A nanobody against an archaeal DUF211 protein

A tyrosine at the end of a helix, with two acidic residues just before it, is the landmark of this site on a DUF211 domain-containing protein from unclassified Candidatus Bathyarchaeota. Every structure here is a prediction, and every statement about binding is computed from those structures, with nothing measured.

Target: MTEEYEEGEAVITRVVIDVMKPRELPLIDLASALCLVDGVDEVHIIVSEVDVKTETMKITVAGNSIDCDELYKTLEDYGCALRSTDEVVAVRK

Starting nanobody: QVQLVETGGGLVQPGGSLRLSCTASGFTLRYYSMTWYRQAPGKQRELVAVIASSGNYTNYTDSVRGRFTISRDNTKNMVYLQMNSLKPEDTAVYYCNVVSKNSWGQGTQVTVSS

Structure prediction before any mutation:
């Protein structure tokens, strides 16, 4: 057998991010879009602050081999701003 | 079954306009964000525009901002893309899609050439 089965690949299974969302973008629309990112199984969003133009929220994304580049691009495409990445869980597969 | 059918493409000169339509069947468009994507030959599909389920939020890729307008008519289960000031770089097959991204129609060809 080849070393393909022995390759230690670090994959991301959880990310917690602090995000600003345009007020007019419905939360459900954003949650649905993030759930369709490759490797995502679950999205949990908590709104922490509401301003006249934006909402600040904590998003927990859980899955298996999450495509983080697609995740961040989806946020950008929907007009959201990533403020910080607060937690990351990586596992060896 | 979910179907998305794009129409309205064609050949147009630079500076011209086209309006694309997307007809949805098999689901209620009203509950979903809708997107337009485009794919030029030999390139990856890229996002053009998004419109939220409410219709009150839109966003655009930078190269089309100010020239294209996405809209929706939930009573007719339709989404539109108004394309103004067209450039040769806009030449592509245009697809509408729902958030699911797993089902693509044939698209509609837009060709901008002098």
């Amino acid at each position: 057998m080849t070393e393909e089965y022995e390759e230690g690949e670090a994959v991301i299974t959880r990310v917690v991010i602090d995000v600003m969302k345009p007020r007019e973008l419905p939360l459900i629309d954003l949650a649905s879009a993030l759930c369709l990112v490759d490797g995502v199984d679950e999205v949990h969003i908590i709104v922490s602050e509401v301003d006249v133009k934006t909402e600040t929220m904590k998003i927990t994304v859980a899955g298996n081999s999450i495509d983080c580049d697609e995740l961040y691009k989806t946020l950008e495409d929907y007009g959201c701003a990533l403020r910080s990445t607060d937690e990351v869980v990586a596992v060896r597969k | 079954q979910v179907q998305l059918v794009e129409t309205g493409g064609g050949l147009v000169q630079p500076g011209g306009s086209l309006r694309l339509s997307c007809t949805a069947s098999g689901f209620t468009l009203r509950y979903y964000s809708m997107t337009w994507y485009r794919q030029a030959p030999g390139k990856q599909r890229e996002l053009v525009a998004v419109i939220a389920s409410s219709g009150n939020y839109t966003n655009y890729t930078d190269s089309v901002r100010g020239r294209f307008t996405i809209s929706r008519d939930n009573t007719k289960n339709m989404v539109y893309l108004q394309m103004n000031s067209l450039k040769p770089e806009d030449t592509a097959v245009y697809y509408c899609n729902v958030v699911s991204k797993n089902s693509w129609g044939q698209g509609t060809q837009v060709t901008v050439s002098s």

Residues are numbered sequentially along each chain, not by an antibody scheme. Changes are always in the binder, and each step is compared with the reference, the best design so far. The first reference is the starting nanobody, which has no reliable placement on the target.

Step 1. What does S33Q do, lengthening a polar CDR1 residue that has no established contacts? Result: The variant ranks lower. Its position on the target is still uncertain, so contacts cannot explain the drop.

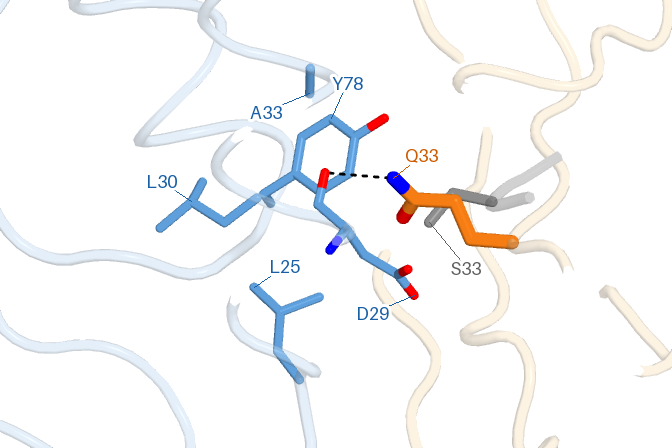
S33Q near target L25, D29 and Y78, with the old side chain gray, the new one orange and target residues blue. These views use one predicted model apiece and draw its polar contacts as dashes; some don't hold up in repeat predictions, and the text doesn't count them.

Step 2. CDR2 residues A52 and S53 also have no known partners. How does A52P/S53T fare? Result: Computed binding goes down, and no dependable pose emerges. Proline restricts the backbone, which may not suit this loop, but the two changes cannot be separated.

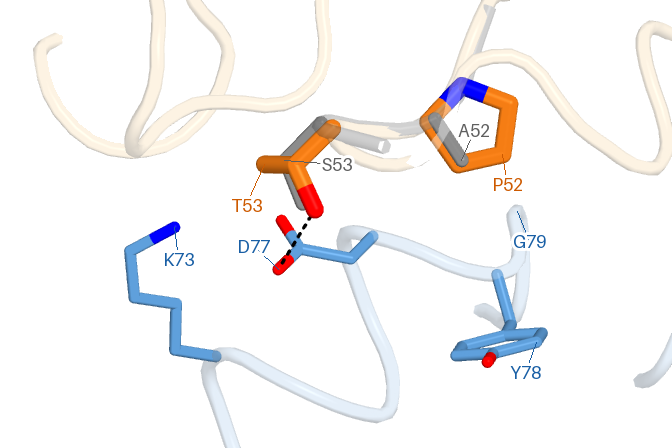
A52P/S53T in overlaid designs, with target K73, D77, Y78 and G79.

Step 3. What follows from V50T/A52G/S54Y, at three CDR2 positions without defined contacts? Result: The set is predicted to impair binding. The binder remains unplaced, leaving no structural account of the loss.

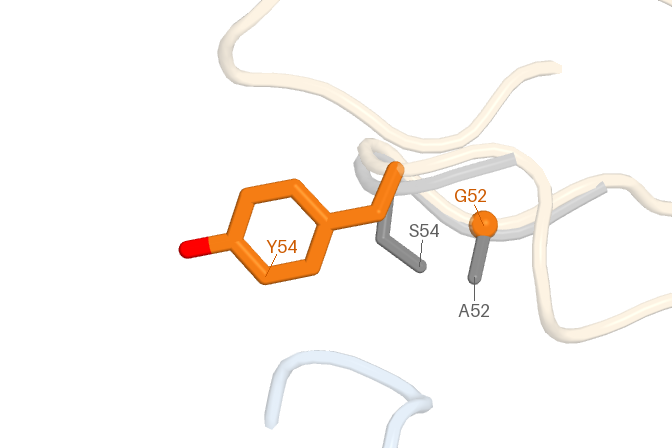
A52G and S54Y in overlaid designs, with no target residue near enough to draw.

Step 4. S100 in CDR3 has no assigned partner either. Does S100N matter? Result: The ranking is essentially unchanged. N100 makes no consistent contact with the target, which may be why the swap is neutral.

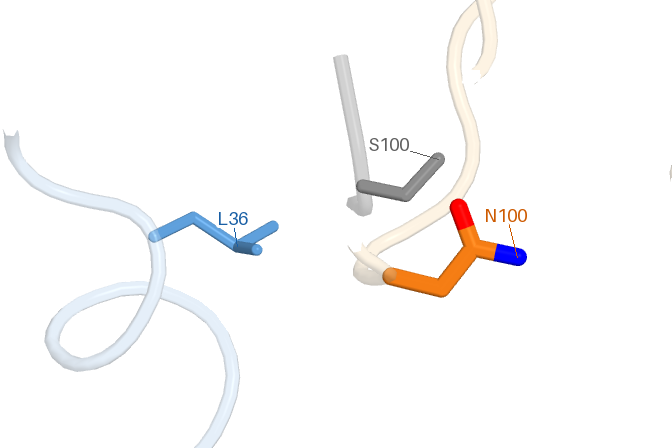
S100N with target L36.

Step 5. What happens with V50L, which adds one carbon to a CDR2 side chain with no established contact? Result: Predicted affinity increases, and this design becomes the reference. The binder now has a defined pose, with L50 against target Y78. A nonpolar side chain meeting the aromatic ring plausibly helps it settle.

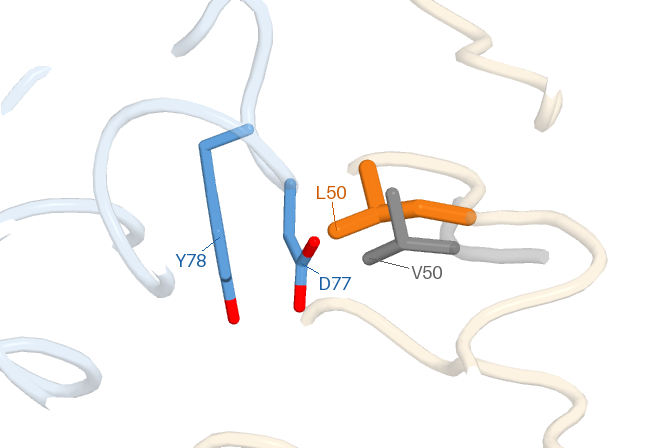
V50L beside target D77 and Y78.

Step 6. Binder Y32 grazes target D29, L50 rests on target Y78, and N102 has no regular partner. What does Y32H/L50G/N102S do? Result: It is predicted to destabilize the complex severely, and the pose becomes unreliable. Removing the side chain that meets Y78 is a likely cause, though the other changes may contribute.

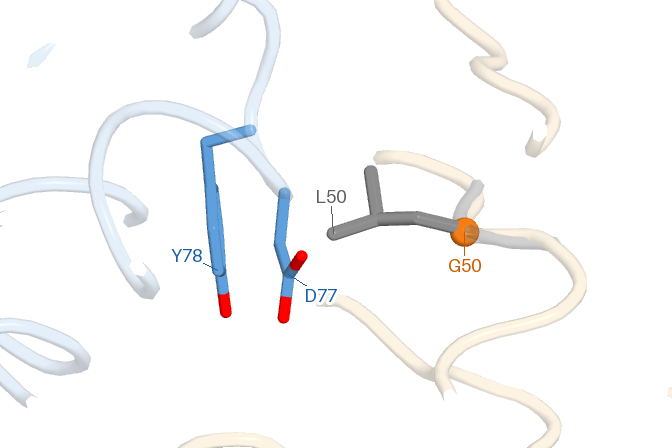
L50G overlaid on the reference pose, with target D77 and Y78.

Step 7. Binder Y57 lies against target P22, E24, L25 and Y78 and hydrogen-bonds to the Y78 backbone, while N59 bonds to the target D77 backbone. How does Y57A/N59W compare? Result: It ranks far lower, with no trustworthy placement. Alanine cannot replace the ring or its hydroxyl, and tryptophan may be too bulky for the amide's place; either could account for the loss.

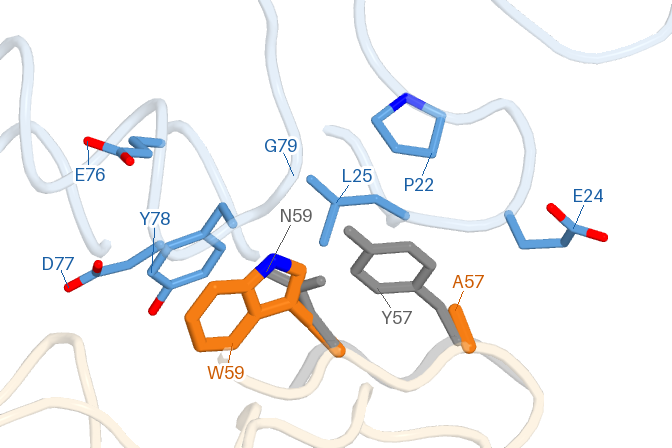
Y57A/N59W overlaid on the reference pose, with target P22, E24, L25, D77 and Y78.

Step 8. Binder R30 has no lasting contact, and A52 sits against target P26. What is the effect of R30E/A52I? Result: Computed binding goes up, and both changes enter the reference. I52 reaches target E24 as well as P26, while E30 stays free. Binder N59 gains a hydrogen bond to the target E76 backbone, and V99 meets target D29, although Y37 loses its bond to target D77 and S53 its bonds to D29. Fuller packing at position 52 may explain the gain, but that change is not tested alone.

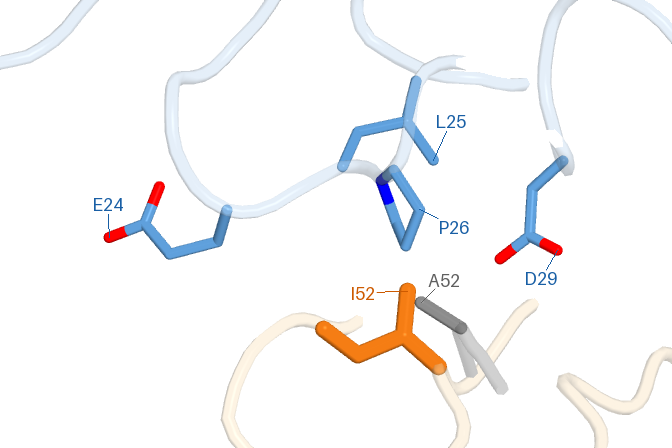
A52I with target E24, L25, P26 and D29.

Step 9. Binder Y31 has no stable partner, T35 brushes target Y78, and L50 presses against that same tyrosine. Where does Y31D/T35A/L50V rank? Result: Far higher, making it the new reference. D31 stays free, A35 still brushes Y78 and V50 still rests on it. Binder Y37 now hydrogen-bonds to Y78, and Q44 to target D67 and E70, while I52 leaves P26. Two smaller side chains may let the framework seat more closely, though no single change can take the credit. Valine returns to position 50, so its value seems to depend on its neighbors.

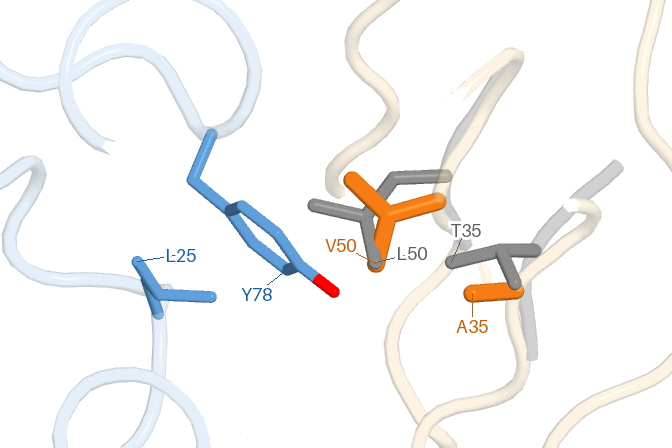
T35A and L50V with target L25 and Y78.

Step 10. Binder V50 and N59 both touch target Y78, and N59 bonds to the backbone of target E76 and D77. What does V50M/N59H bring? Result: Predicted affinity decreases sharply. M50 meets target L25 instead of Y78, and H59 bonds to the backbone of D77 and G79. Binder I52 trades E24 for P26, and Y57 loses both P22 and its bond to the Y78 backbone. The larger pair probably pushes CDR2 out of register.

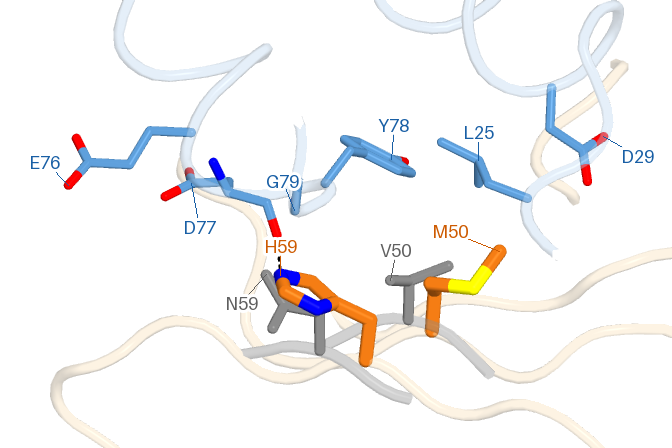
V50M/N59H among target L25, E76, D77, Y78 and G79.

Step 11. Binder S33 hydrogen-bonds to target D29, S100 skims target I28, D29 and S32, and N102 leans on target L36. How does S33N/S100R/N102G perform? Result: Computed binding goes down steeply, and the pose shifts. N33 bonds to Y78, R100 takes over L36, and G102 has no steady partner. CDR2 gains some packing, but the bonds from binder Y37 to Y78 and from Q44 to D67 and E70 disappear, which probably costs more.

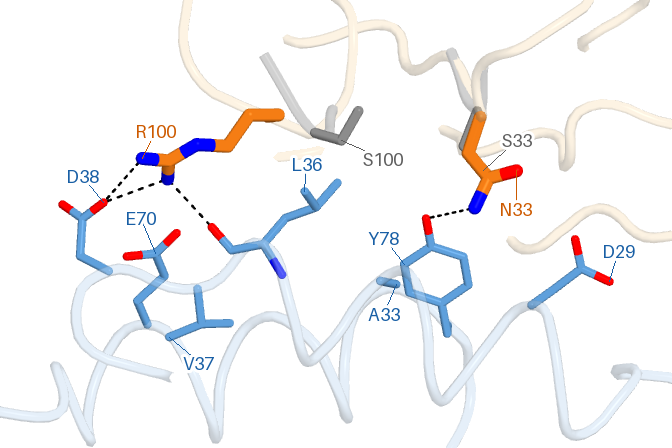
S33N and S100R in overlaid designs, with target D29, L36 and Y78.

Step 12. Binder I52 contacts target E24; Y57 covers target P22 and E24 and bonds to the Y78 backbone; S100 lightly meets the helix around target D29. What comes of I52P/Y57W/S100W? Result: The trio is predicted to impair binding greatly, and the placement becomes uncertain. Tryptophan lacks tyrosine's hydroxyl, and two big rings plus a proline may not fit, but the cause is unresolved.

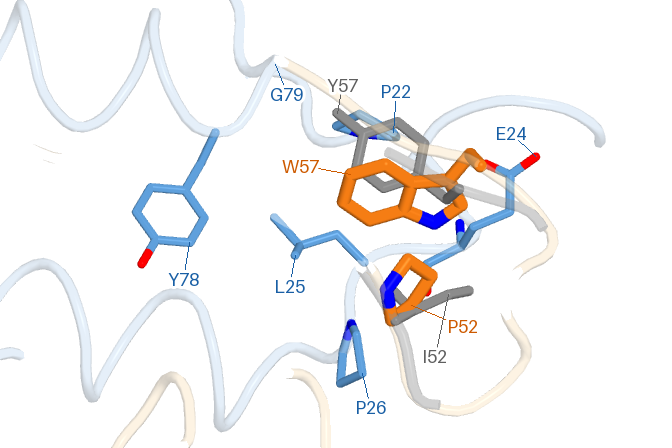
I52P and Y57W overlaid on the reference pose, with target P22, E24, P26 and Y78.

Step 13. Binder E30 and S54 have no persistent contacts, whereas N102 touches target L36. What does E30S/S54Y/N102G do? Result: The variant ranks much lower. S30 stays free, Y54 only grazes target R23 and E24, I52 picks up target L25, and G102 gives up L36. N102G also appears in step 11, suggesting that this side chain matters, though neither step isolates it.

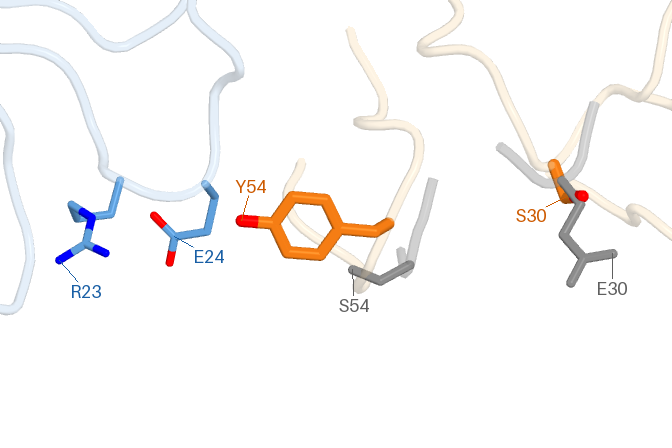
E30S and S54Y, with target R23 and E24.

Step 14. S100 makes only glancing contact with target I28, D29 and S32. What if S100G removes its side chain? Result: Predicted affinity decreases. G100 skims target S32, A33 and L36. Binder I52 gains P26 and V99 gains Y78, but Y37 loses its bond to Y78, Q44 its bond to D67, and W104 its contact with L36. A more flexible CDR3 may seat the framework less well.

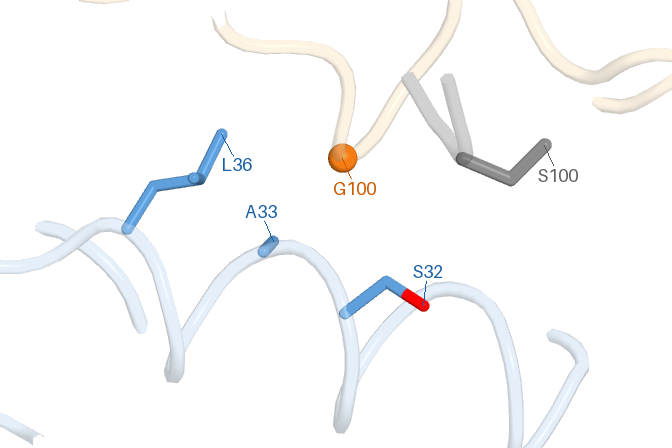
S100G in overlaid designs, with target S32, A33 and L36.

Step 15. Binder V99 rests against target D29. How does V99T, swapping a methyl for a hydroxyl, affect the complex? Result: It is predicted to destabilize it greatly. T99 touches target D29, S32 and A33, yet binder Y37 loses its bond to Y78 and W104 leaves L36. Since the shapes are so alike, the likely cost is a polar group where a nonpolar one fits.

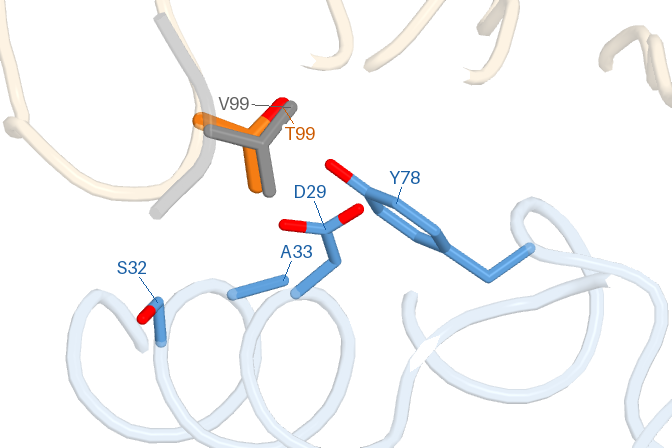
V99T with target D29, S32, A33 and Y78.

Step 16. V50 sits against target Y78. What is the outcome of V50F? Result: Computed binding goes down. F50 keeps Y78 and adds target L25 and D29, so wider contact does not mean a better fit. The ring may crowd this space or shield the charged D29 from water.

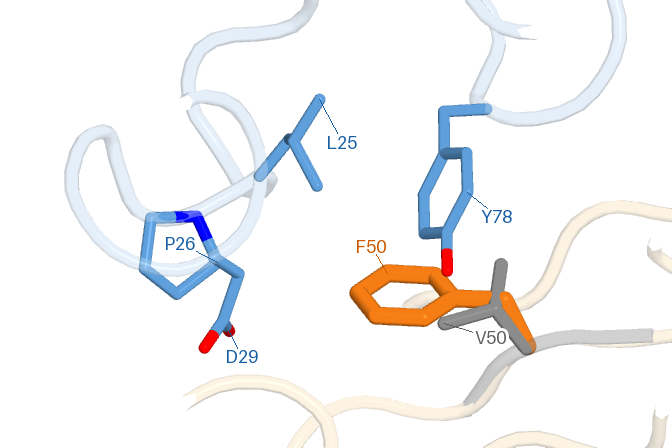
V50F among target L25, P26, D29 and Y78.

Step 17. Binder A35 just reaches target Y78, and V99 contacts target D29. How does A35T/V99P rank? Result: Far lower. T35 hydrogen-bonds to Y78, and P99 moves to target S32 and L36. Binder S33 and I52 gain packing, but Y37 loses its bond to Y78, Q44 its bond to E70, and E46 its salt bridge with target K73. Threonine may compete with Y37 for the tyrosine, or proline may reshape CDR3.

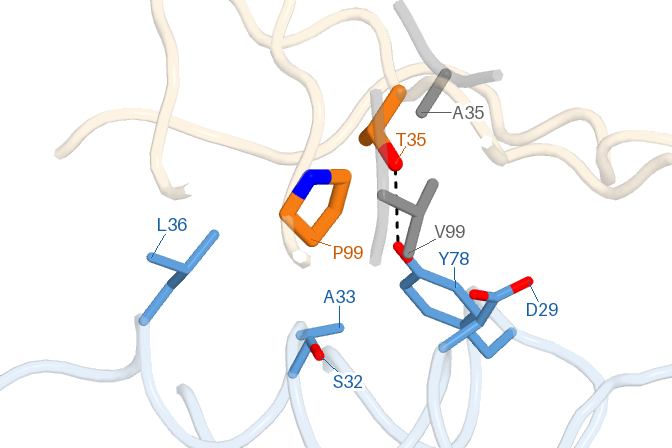
A35T/V99P with target D29, S32, L36 and Y78.

Step 18. I52 lies against target E24. What does I52F do there? Result: Predicted affinity decreases markedly. F52 touches target E24, L25 and Y78, and binder S54 bonds to the E24 backbone, but Y57 loses its bond to the Y78 backbone. The ring probably displaces that neighboring tyrosine.

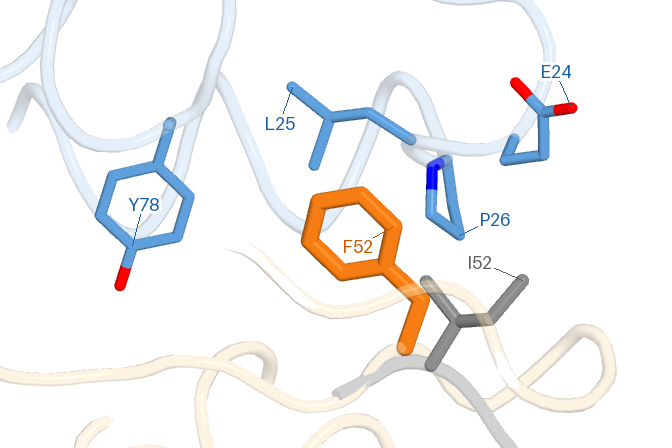
I52F with target E24, L25, P26 and Y78.

Step 19. Binder S33 bonds to target D29, while A35 lightly and V50 more fully touch target Y78. What follows from S33Y/A35R/V50I? Result: Computed binding goes down heavily, and no credible pose remains. All three side chains grow, so overcrowding near D29 and Y78 is a reasonable guess.

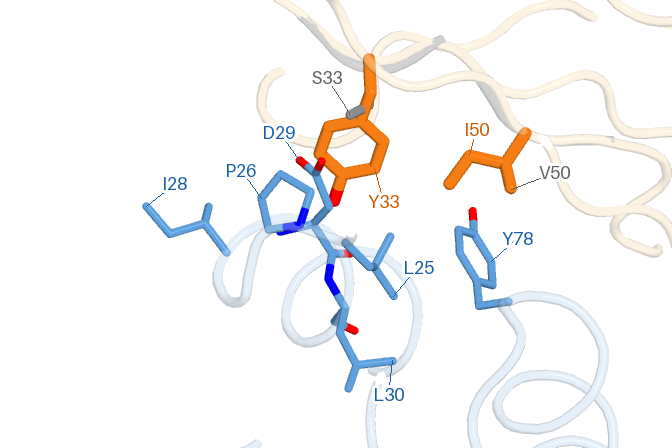
S33Y and V50I overlaid on the reference pose, with target L25, D29 and Y78.

The best design is the reference from step 9, which carries R30E/Y31D/T35A/A52I. It ranks far higher than the start, and its interface is predicted with confidence.

Final nanobody: QVQLVETGGGLVQPGGSLRLSCTASGFTLEDYSMAWYRQAPGKQRELVAVIISSGNYTNYTDSVRGRFTISRDNTKNMVYLQMNSLKPEDTAVYYCNVVSKNSWGQGTQVTVSS

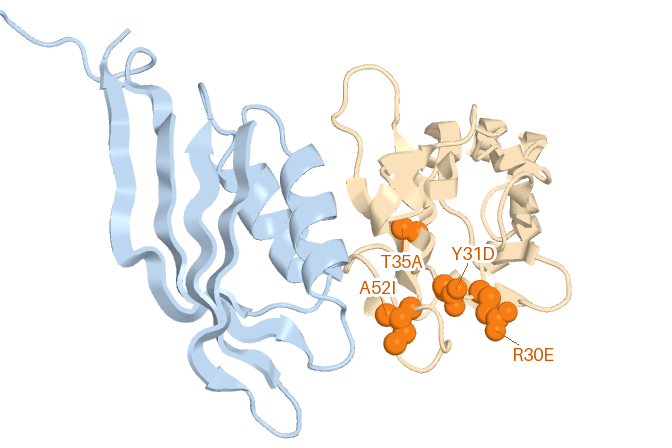
The whole final complex, with the target pale blue, the binder pale orange and side chains that differ from the start as orange spheres.

The predictions favor a binder that surrounds target Y78 without crowding it. Binder Y37 hydrogen-bonds to that tyrosine, L47 and a compact, nonpolar V50 lie against it, and a small A35 leaves it room. Y57 and N59 supply a hydroxyl and an amide for the backbone of target E76 to Y78, while Y57 and an aliphatic I52 cover the loop at target P22 and E24.

On the neighboring helix, the models favor a small polar S33 and a nonpolar V99 at target D29, with N102 and W104 against target L36. The framework adds polar partners: Q44 for target D38, D67 and E70, E46 for target K73, and T61 for K73 and D77. Binder D62 lies near the like-charged target E76, a possible repulsion that no step tests.

The predictions argue against aromatic rings at binder positions 50 and 52, threonine at 99 and glycine at 100, and less directly against trimming Y57 or N102. Extra contacts tend not to pay in these models when they cost the hydrogen bonds that Y37, Q44 and Y57 make to the target.